The target is a DUF4032 domain-containing protein from unclassified Verrucomicrobiota, and the sequence used may be just one domain of it.

Target sequence: MKRAKTAADTLSDIALRRSAVYKEFLAEREEILKHKWLESEKAGHDIGYDKALLDWIMNHRDKWRNSYRRGAPPAGR

The site is helical. It combines the hydrophobic target residues V21, Y22, F25, L53, L54, I57 and M58 with the acidic E28 and D50 and the basic R61 and R65.

The binder is a nanobody of 114 residues, numbered sequentially along the chain rather than by an antibody scheme.

Starting design: QVQLVESGGGLVQAGGSLRLSCAASGSISSFIYTGWYRQAPGKQRELVAAITSYGTTGYADSVKGRFTLSRDNAKNTVYLQMNSLKPEDTAVYYCNVYRLRDYWGQGTQVTVSS

Modelled complex:
């Protein structure tokens, strides 16, 4: 007979999942800031966060997210 | 929790226009960005248009000059005006919003006949 999932097991799963989601969010934010810095150096002026964010979404995000997620620990640890 | 309701898809002749709507259950200005993706049969989902929380829009090269993304903060709705439609625009169109994570609508079918 399978053991019923306890409240502690459920909270542990939620905490782990939230940590992974938040880590990815922070990691992506740092990459956008790096992108902004690099493109601003090329341009010779601060291009601003909004322009960097848009360029990231349109041209870089999917590749970065695919690479990040392949390196992430398996869910449930 | 974010809920997205898409509407406006349908069948249209080449050269025609459609306007897609995406109504969000939360304030759309609080999302880092909102976008429209499309997926044709046998192809990967592609981003066609995005708008940042600052209101700046971007478009895939394949739709520039034909599609216009706009936002109505009072109605918590984003719109995709699609003009000069081509058969290659045929796809399921998905609304997407991002805050900490992505949230997706169920999609709306757009079919462009020649």
């Amino acid at each position: 007979m399978k053991r019923a999932k306890t409240a502690a097991d459920t909270l542990s799963d939620i905490a782990l999942r939230r940590s992974a989601v938040y880590k990815e969010f922070l990691a992506e934010r740092e990459e956008i800031l790096k992108h902004k810095w690099l493109e601003s150096e090329k341009a010779g002026h601060d291009i601003g966060y909004d322009k960097a964010l848009l360029d990231w979404i349109m041209n870089h995000r999917d590749k970065w997210r695919n690479s990040y997620r392949r390196g992430a620990p398996p869910a449930g640890r | 929790q974010v809920q997205l309701v898409e509407s406006g898809g349908g069948l249209v002749q080449a050269g025609g226009s459609l306007r897609l709507s995406c109504a969000a259950s939360g304030s759309i200005s609080s999302f880092i960005y909102t976008g429209w993706y499309r997926q044709a049969p046998g192809k990967q989902r592609e981003l066609v248009a995005a708008i940042t929380s600052y209101g700046t829009t971007g478009y895939a090269d394949s739709v520039k000059g034909r599609f216009t993304l706009s936002r109505d903060n009072a109605k918590n709705t984003v719109y995709l005006q699609m003009n000069s439609l081509k058969p290659e625009d045929t796809a399921v169109y998905y609304c997407n919003v991002y805050r900490l994570r992505d949230y997706w609508g169920q999609g709306t079918q757009v079919t462009v006949s020649s």

All structures here are computer models, and every effect on binding is predicted from them rather than measured. The starting design is the first lead, and each variant is built on and compared with the current lead.

## Y54G, L100D and R101E

What happens when Y54G in CDR2 accompanies L100D and R101E in CDR3? Predicted binding stays about the same. D100 gives up leucine's packing on the target's Y22 and F25, but E101 forms a salt bridge with the target's R17 and packs on V21. The backbones of G54 and T56 also hydrogen-bond to the target's D50. Gains and losses may cancel, and the lead is unchanged.

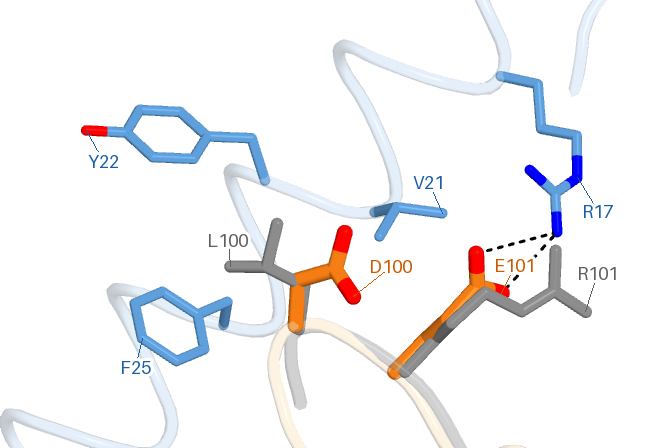
L100D and R101E near the target's R17, V21, Y22 and F25, with old side chains in gray, new ones in orange and target residues in blue. The close-ups each come from a single predicted structure, whose polar contacts are dashed; the discussion ignores those that don't recur across predictions.

## Y33R, Y98H and L100Q

How does the design respond to Y33R in CDR1 with Y98H and L100Q in CDR3? The combination is predicted to weaken binding greatly and is dropped. In the lead, Y33 packs on the target's I57 and R61 and hydrogen-bonds to R61 and R65, while Y98 and L100 cover the target's F25. The variant has no reliable pose, so charge repulsion at R33 and lost hydrophobic cover are only possible explanations.

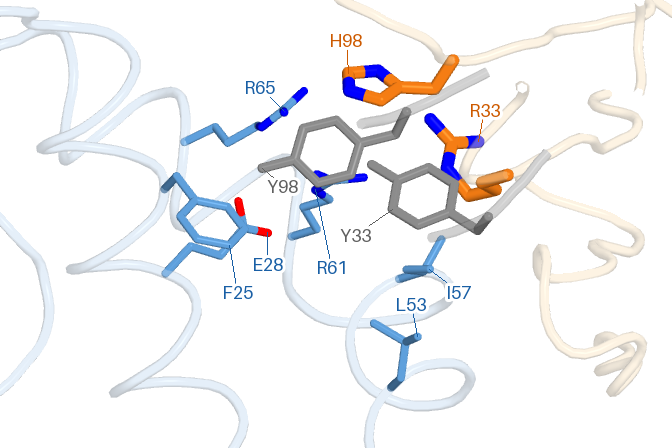
Y33R and Y98H with the target's F25, L53, I57, R61 and R65.

## Y54N, L100D and D102Q

What follows from Y54N in CDR2 with L100D and D102Q in CDR3? These edits are predicted to weaken binding and are not kept. N54 hydrogen-bonds to the target's D50, but D100 only grazes V21. D102's salt bridges to the target's R61 and R65 give way to a hydrogen bond from Q102 to R65. Losing both packing and charge pairing probably outweighs the gains in CDR2.

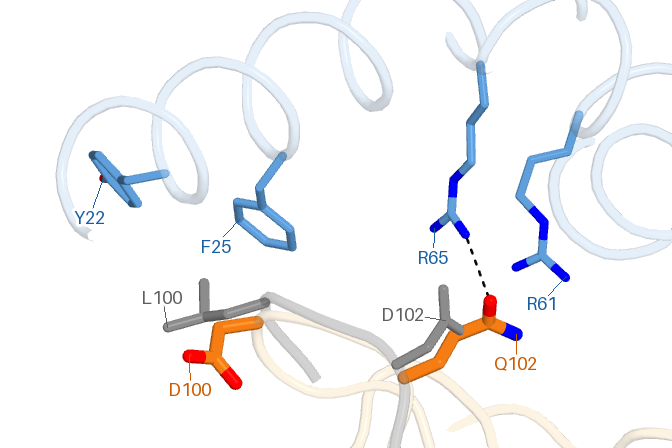
D102Q and L100D with the target's Y22, F25, R61 and R65.

## G58H

What does G58H in CDR2 do alone? Binding is predicted to weaken, so glycine stays. Histidine packs on the target's L54 and M58, which glycine hardly reached. However, framework residue L47 loses its packing on the target's I57 and M58, and T52 loses the target's L53. The bulky ring seems to make its contacts at its neighbors' expense.

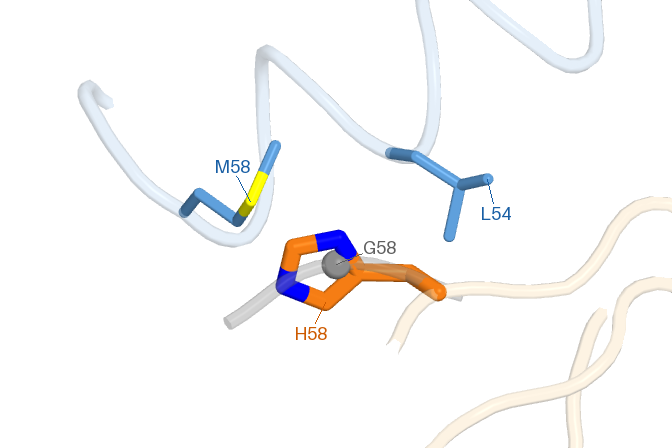
G58H beside the target's L54 and M58.

## L100W

What is the effect of L100W in CDR3? It leaves predicted binding essentially unchanged and is not adopted. Leucine packs on the target's Y22 and F25, whereas tryptophan packs on V21 and F25. The larger side chain apparently trades one hydrophobic contact for another.

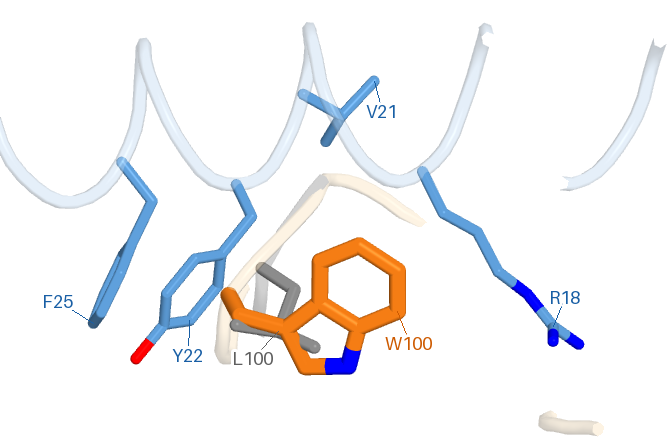
L100W among the target's R18, V21, Y22 and F25.

## Y54W

How does Y54W in CDR2 fare? No real change in binding is predicted, and the lead stands. Tryptophan lies against the target's D50 as tyrosine did, while the binder's Y33 stops packing on R61. An acidic partner probably offers little reward for extra aromatic surface.

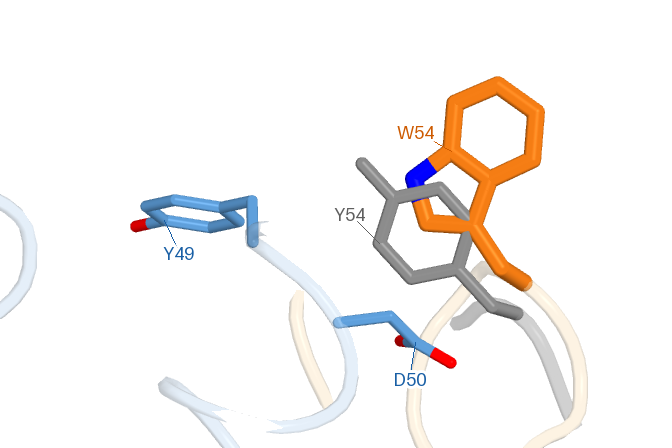
Y54W next to the target's Y49 and D50.

## Y98D, L100Y and R101A

What comes of combining Y98D, L100Y and R101A in CDR3? The variant is predicted to weaken binding sharply and is discarded. No dependable pose emerges. Replacing the Y98 ring, which rests on the target's F25, with a small acid could be costly, but no edit can be singled out.

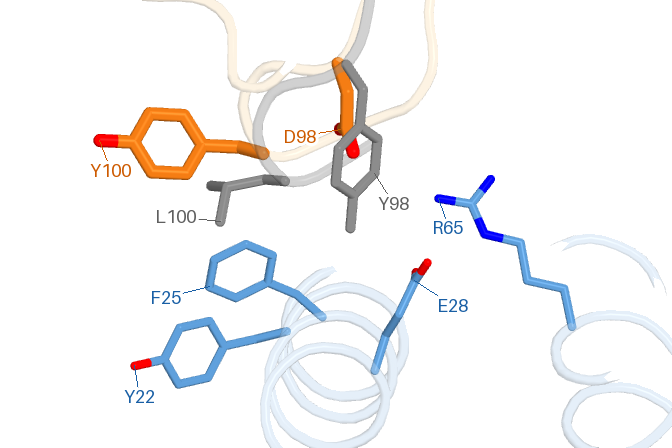
L100Y and Y98D laid onto the earlier design's pose, with the target's Y22, F25, E28 and R65.

## Y33H

What does Y33H in CDR1 do? It is predicted to strengthen binding, and the variant becomes the current lead. Histidine preserves tyrosine's packing on the target's I57 and R61 and its hydrogen bond to R61. The hydrogen bond to R65 disappears, as does one from framework Y37 to R61. A smaller ring may fit more comfortably, but the contacts alone do not explain the gain.

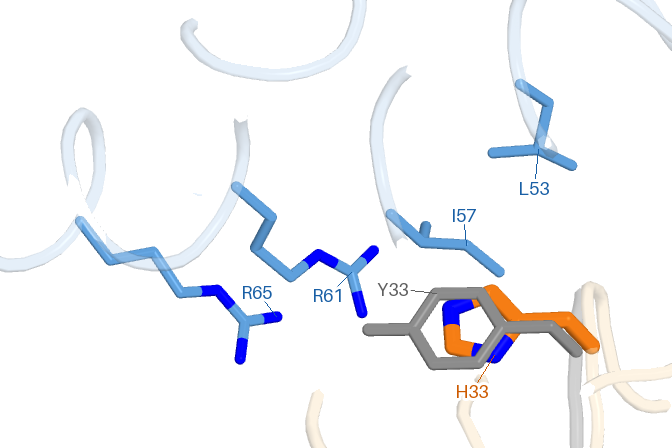
Y33H with the target's L53, I57, R61 and R65.

## I32V, Y59H and L100F

What results from I32V, Y59H and L100F, one in each CDR? Predicted binding holds level, and none is carried forward. V32 keeps the target's L53 but loses F25, as might be expected of a shorter side chain. F100 packs on the target's Y22 and F25 as leucine did, and H59, like tyrosine, only brushes M58. These replacements largely preserve the existing contacts.

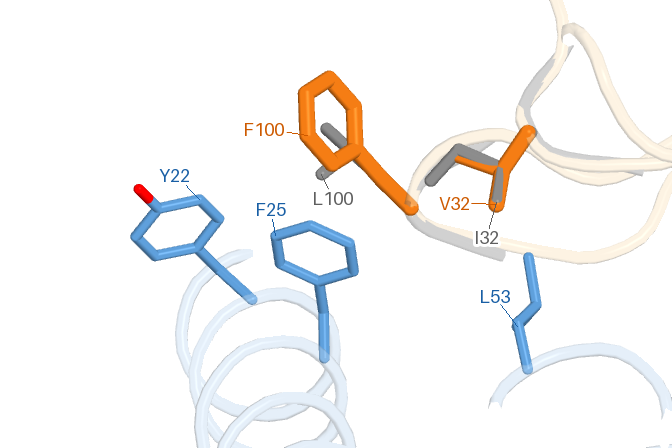
L100F and I32V with the target's Y22, F25 and L53.

## D102A

How does D102A in CDR3 affect the design? Alanine is predicted to weaken binding, so aspartate stays. In the current lead, D102 forms a salt bridge with the target's R65, whereas A102 makes no lasting contact. This single edit suggests that the charge pair matters, consistent with the earlier variant containing D102Q.

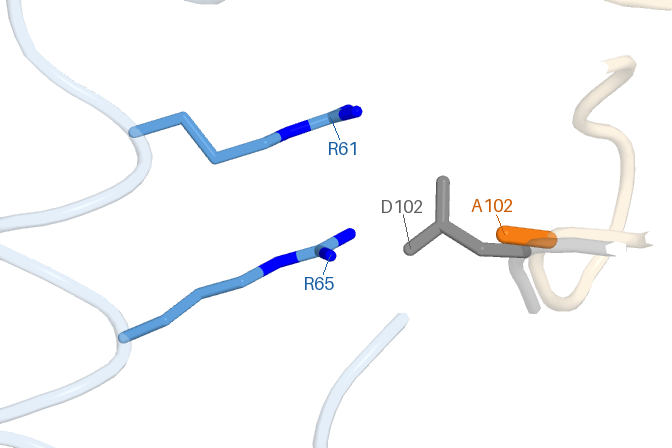
D102A near the target's R61 and R65.

## R101F

What about R101F in CDR3? Binding is predicted to be much the same, and the lead keeps arginine. Both side chains pack on the target's V21, and phenylalanine removes a positive charge close to the target's R17. Other contacts rearrange: the binder's Y98 moves from F25 to R61, and its Y37 gains a hydrogen bond to D62. Any relief from repulsion may be offset by the reshuffling.

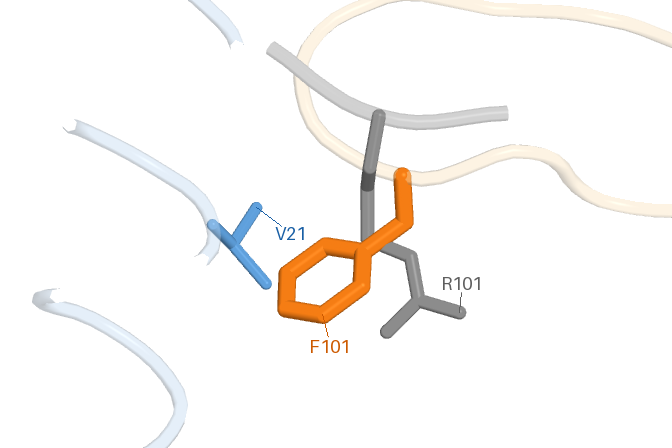
R101F against the target's V21.

## G58S

How does G58S in CDR2 turn out? Serine is predicted to strengthen binding and joins Y33H in the current lead. It packs on the target's L54, which glycine scarcely touched. The binder's T56 gains packing on D50 and L54, and its H33 exchanges packing on R61 for L53. Unlike histidine, serine leaves the binder's L47 contacts intact, suggesting that there is room here for a small side chain.

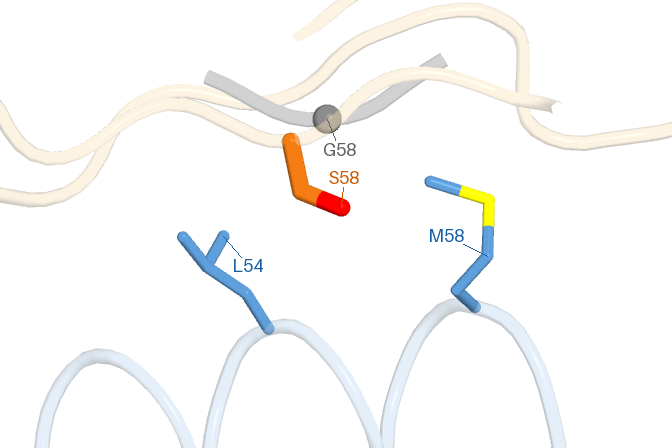
G58S beside the target's L54 and M58.

## T56I

What does T56I in CDR2 change? Predicted binding hardly moves, and threonine is retained. Isoleucine keeps the packing on the target's D50 and L54 but has no hydroxyl to hydrogen-bond to D50. Either that bond is worth little or the added hydrophobic surface makes up for it.

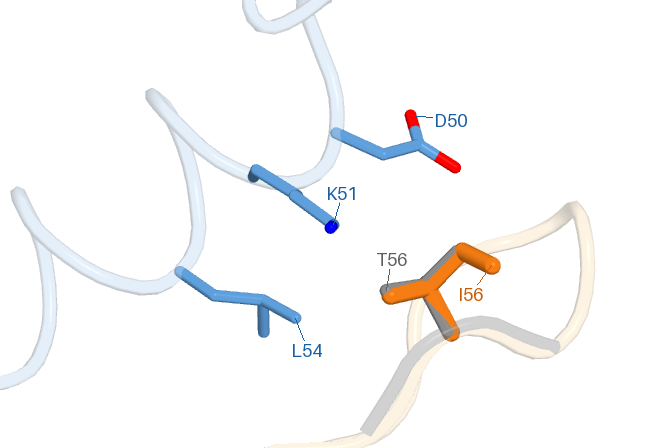
T56I with the target's D50, K51 and L54.

## Y54D

Where does Y54D in CDR2 leave the design? No appreciable effect on binding is predicted, and the lead is unchanged. Aspartate still packs on the target's D50, now bringing like charges together, and the binder's T56 loses its hydrogen bond and packing there. The contacts do not explain why this costs so little, though position 54 appears permissive.

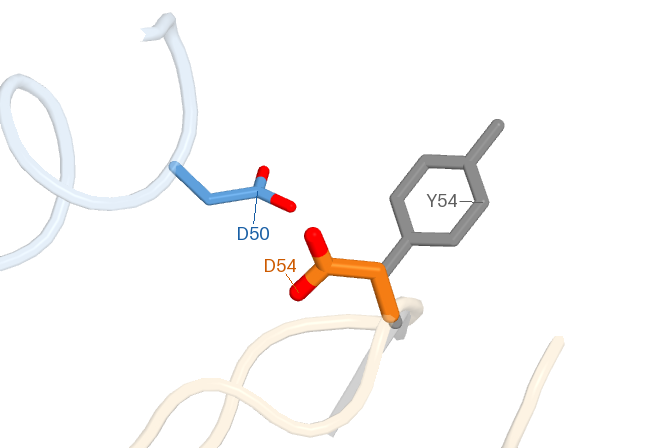
Y54D next to the target's D50.

## Y54G, S58D and L100V

What happens with Y54G and S58D in CDR2 plus L100V in CDR3? Together they are predicted to strengthen binding, and all three enter the current lead. G54 makes only glancing contact with the target's D50, and D58 packs on L54 as serine did. V100 packs on the target's Y22 and F25, where leucine in the preceding lead packed only on F25. That fit may help, but no variant isolates its contribution.

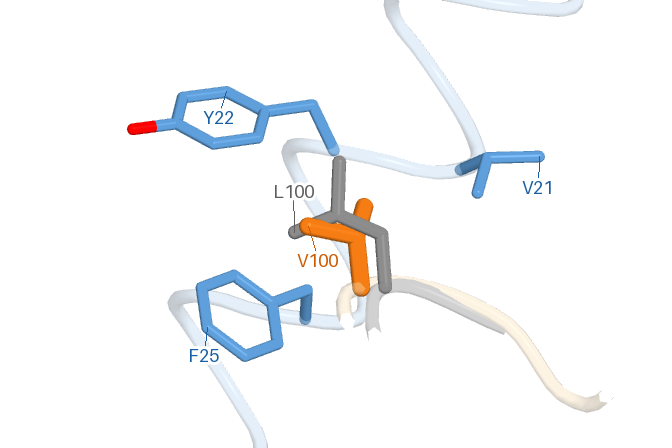
L100V with the target's V21, Y22 and F25.

## V100K

What is the consequence of V100K in CDR3? Lysine is predicted to weaken binding severely, so valine stays. The pose shifts, the packing on the target's Y22 and F25 is lost, and K100 ends up near the target's positively charged K34. The binder's H33 also loses L53. A long cationic side chain seems a poor substitute for valine on this aromatic patch.

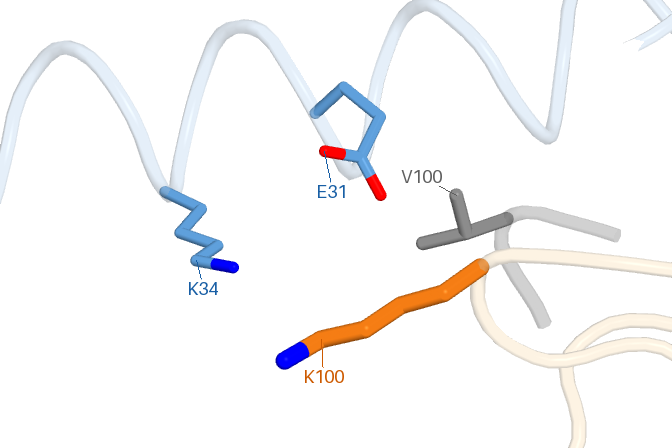
V100K with the target's E31 and K34, the old binder laid onto the new pose.

## T56Y

What does T56Y in CDR2 do? The edit is about neutral for predicted binding and is not kept. Threonine packs on the target's D50 and L54, and tyrosine only on D50. Together with T56I, this suggests that the position accepts larger side chains without benefiting from them.

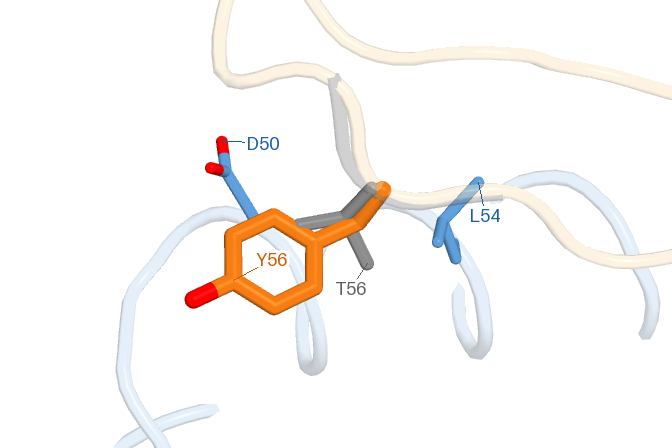
T56Y with the target's D50 and L54.

## G54D, T56V and Y98R

How do G54D and T56V in CDR2 fare with Y98R in CDR3? The set is predicted to weaken binding drastically and is rejected. There is no trustworthy pose to inspect. Aspartate at 54 and a branched hydrophobe at 56 were each tolerated earlier, so suspicion falls on Y98R, which replaces a ring on the target's F25 with a charge. That remains an inference, since Y98 is never edited alone.

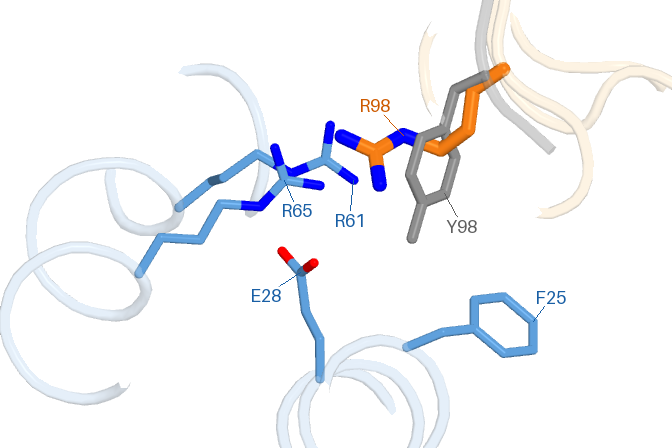
Y98R laid onto the earlier design's pose, with the target's F25, E28, R61 and R65.

## The resulting design

The best design overall carries Y33H, Y54G, G58D (by way of serine) and L100V. It is predicted to bind far more strongly than the start, with a confidently modelled interface.

Final design: QVQLVESGGGLVQAGGSLRLSCAASGSISSFIHTGWYRQAPGKQRELVAAITSGGTTDYADSVKGRFTLSRDNAKNTVYLQMNSLKPEDTAVYYCNVYRVRDYWGQGTQVTVSS

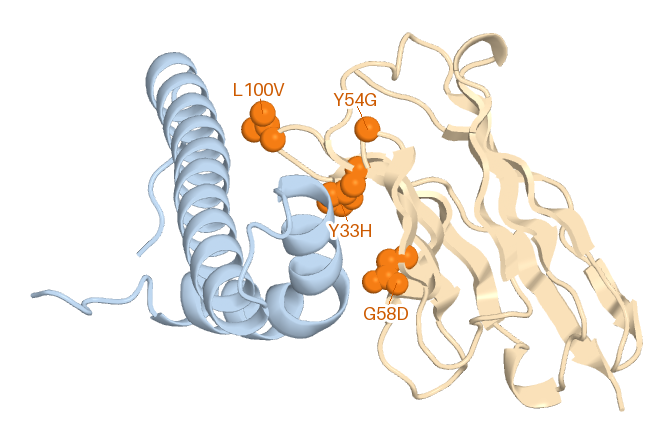
The whole final complex, with the target in pale blue, the binder in pale orange and side chains that differ from the start as orange spheres.

## What this target wants

The predictions favor hydrophobic cover for the target's Y22 and F25, supplied by the binder's I32, Y98 and V100. At 100, larger hydrophobes can be tolerated, but lysine is strongly disfavored, and aspartate appears only in variants that bring no gain. Y98 is best preserved: every variant replacing it is predicted to bind far more weakly, although each carries other edits.

Along the target's L53, L54, I57 and M58, the models favor modest side chains. Histidine at binder position 33 packs on L53 and I57 while hydrogen-bonding to R61. Position 58 suits serine, or aspartate in the final combination, whereas histidine disrupts the packing of framework L47 on the target's I57 and M58.

Among the polar contacts, the predictions favor keeping an acid at binder position 102 to pair with the target's R65. The binder's T52 hydrogen-bonds to D50 and packs on L54, though it is never varied. Binder positions 54, 56 and 101 appear tolerant, and the larger hydrophobic side chains tried there bring no predicted gain.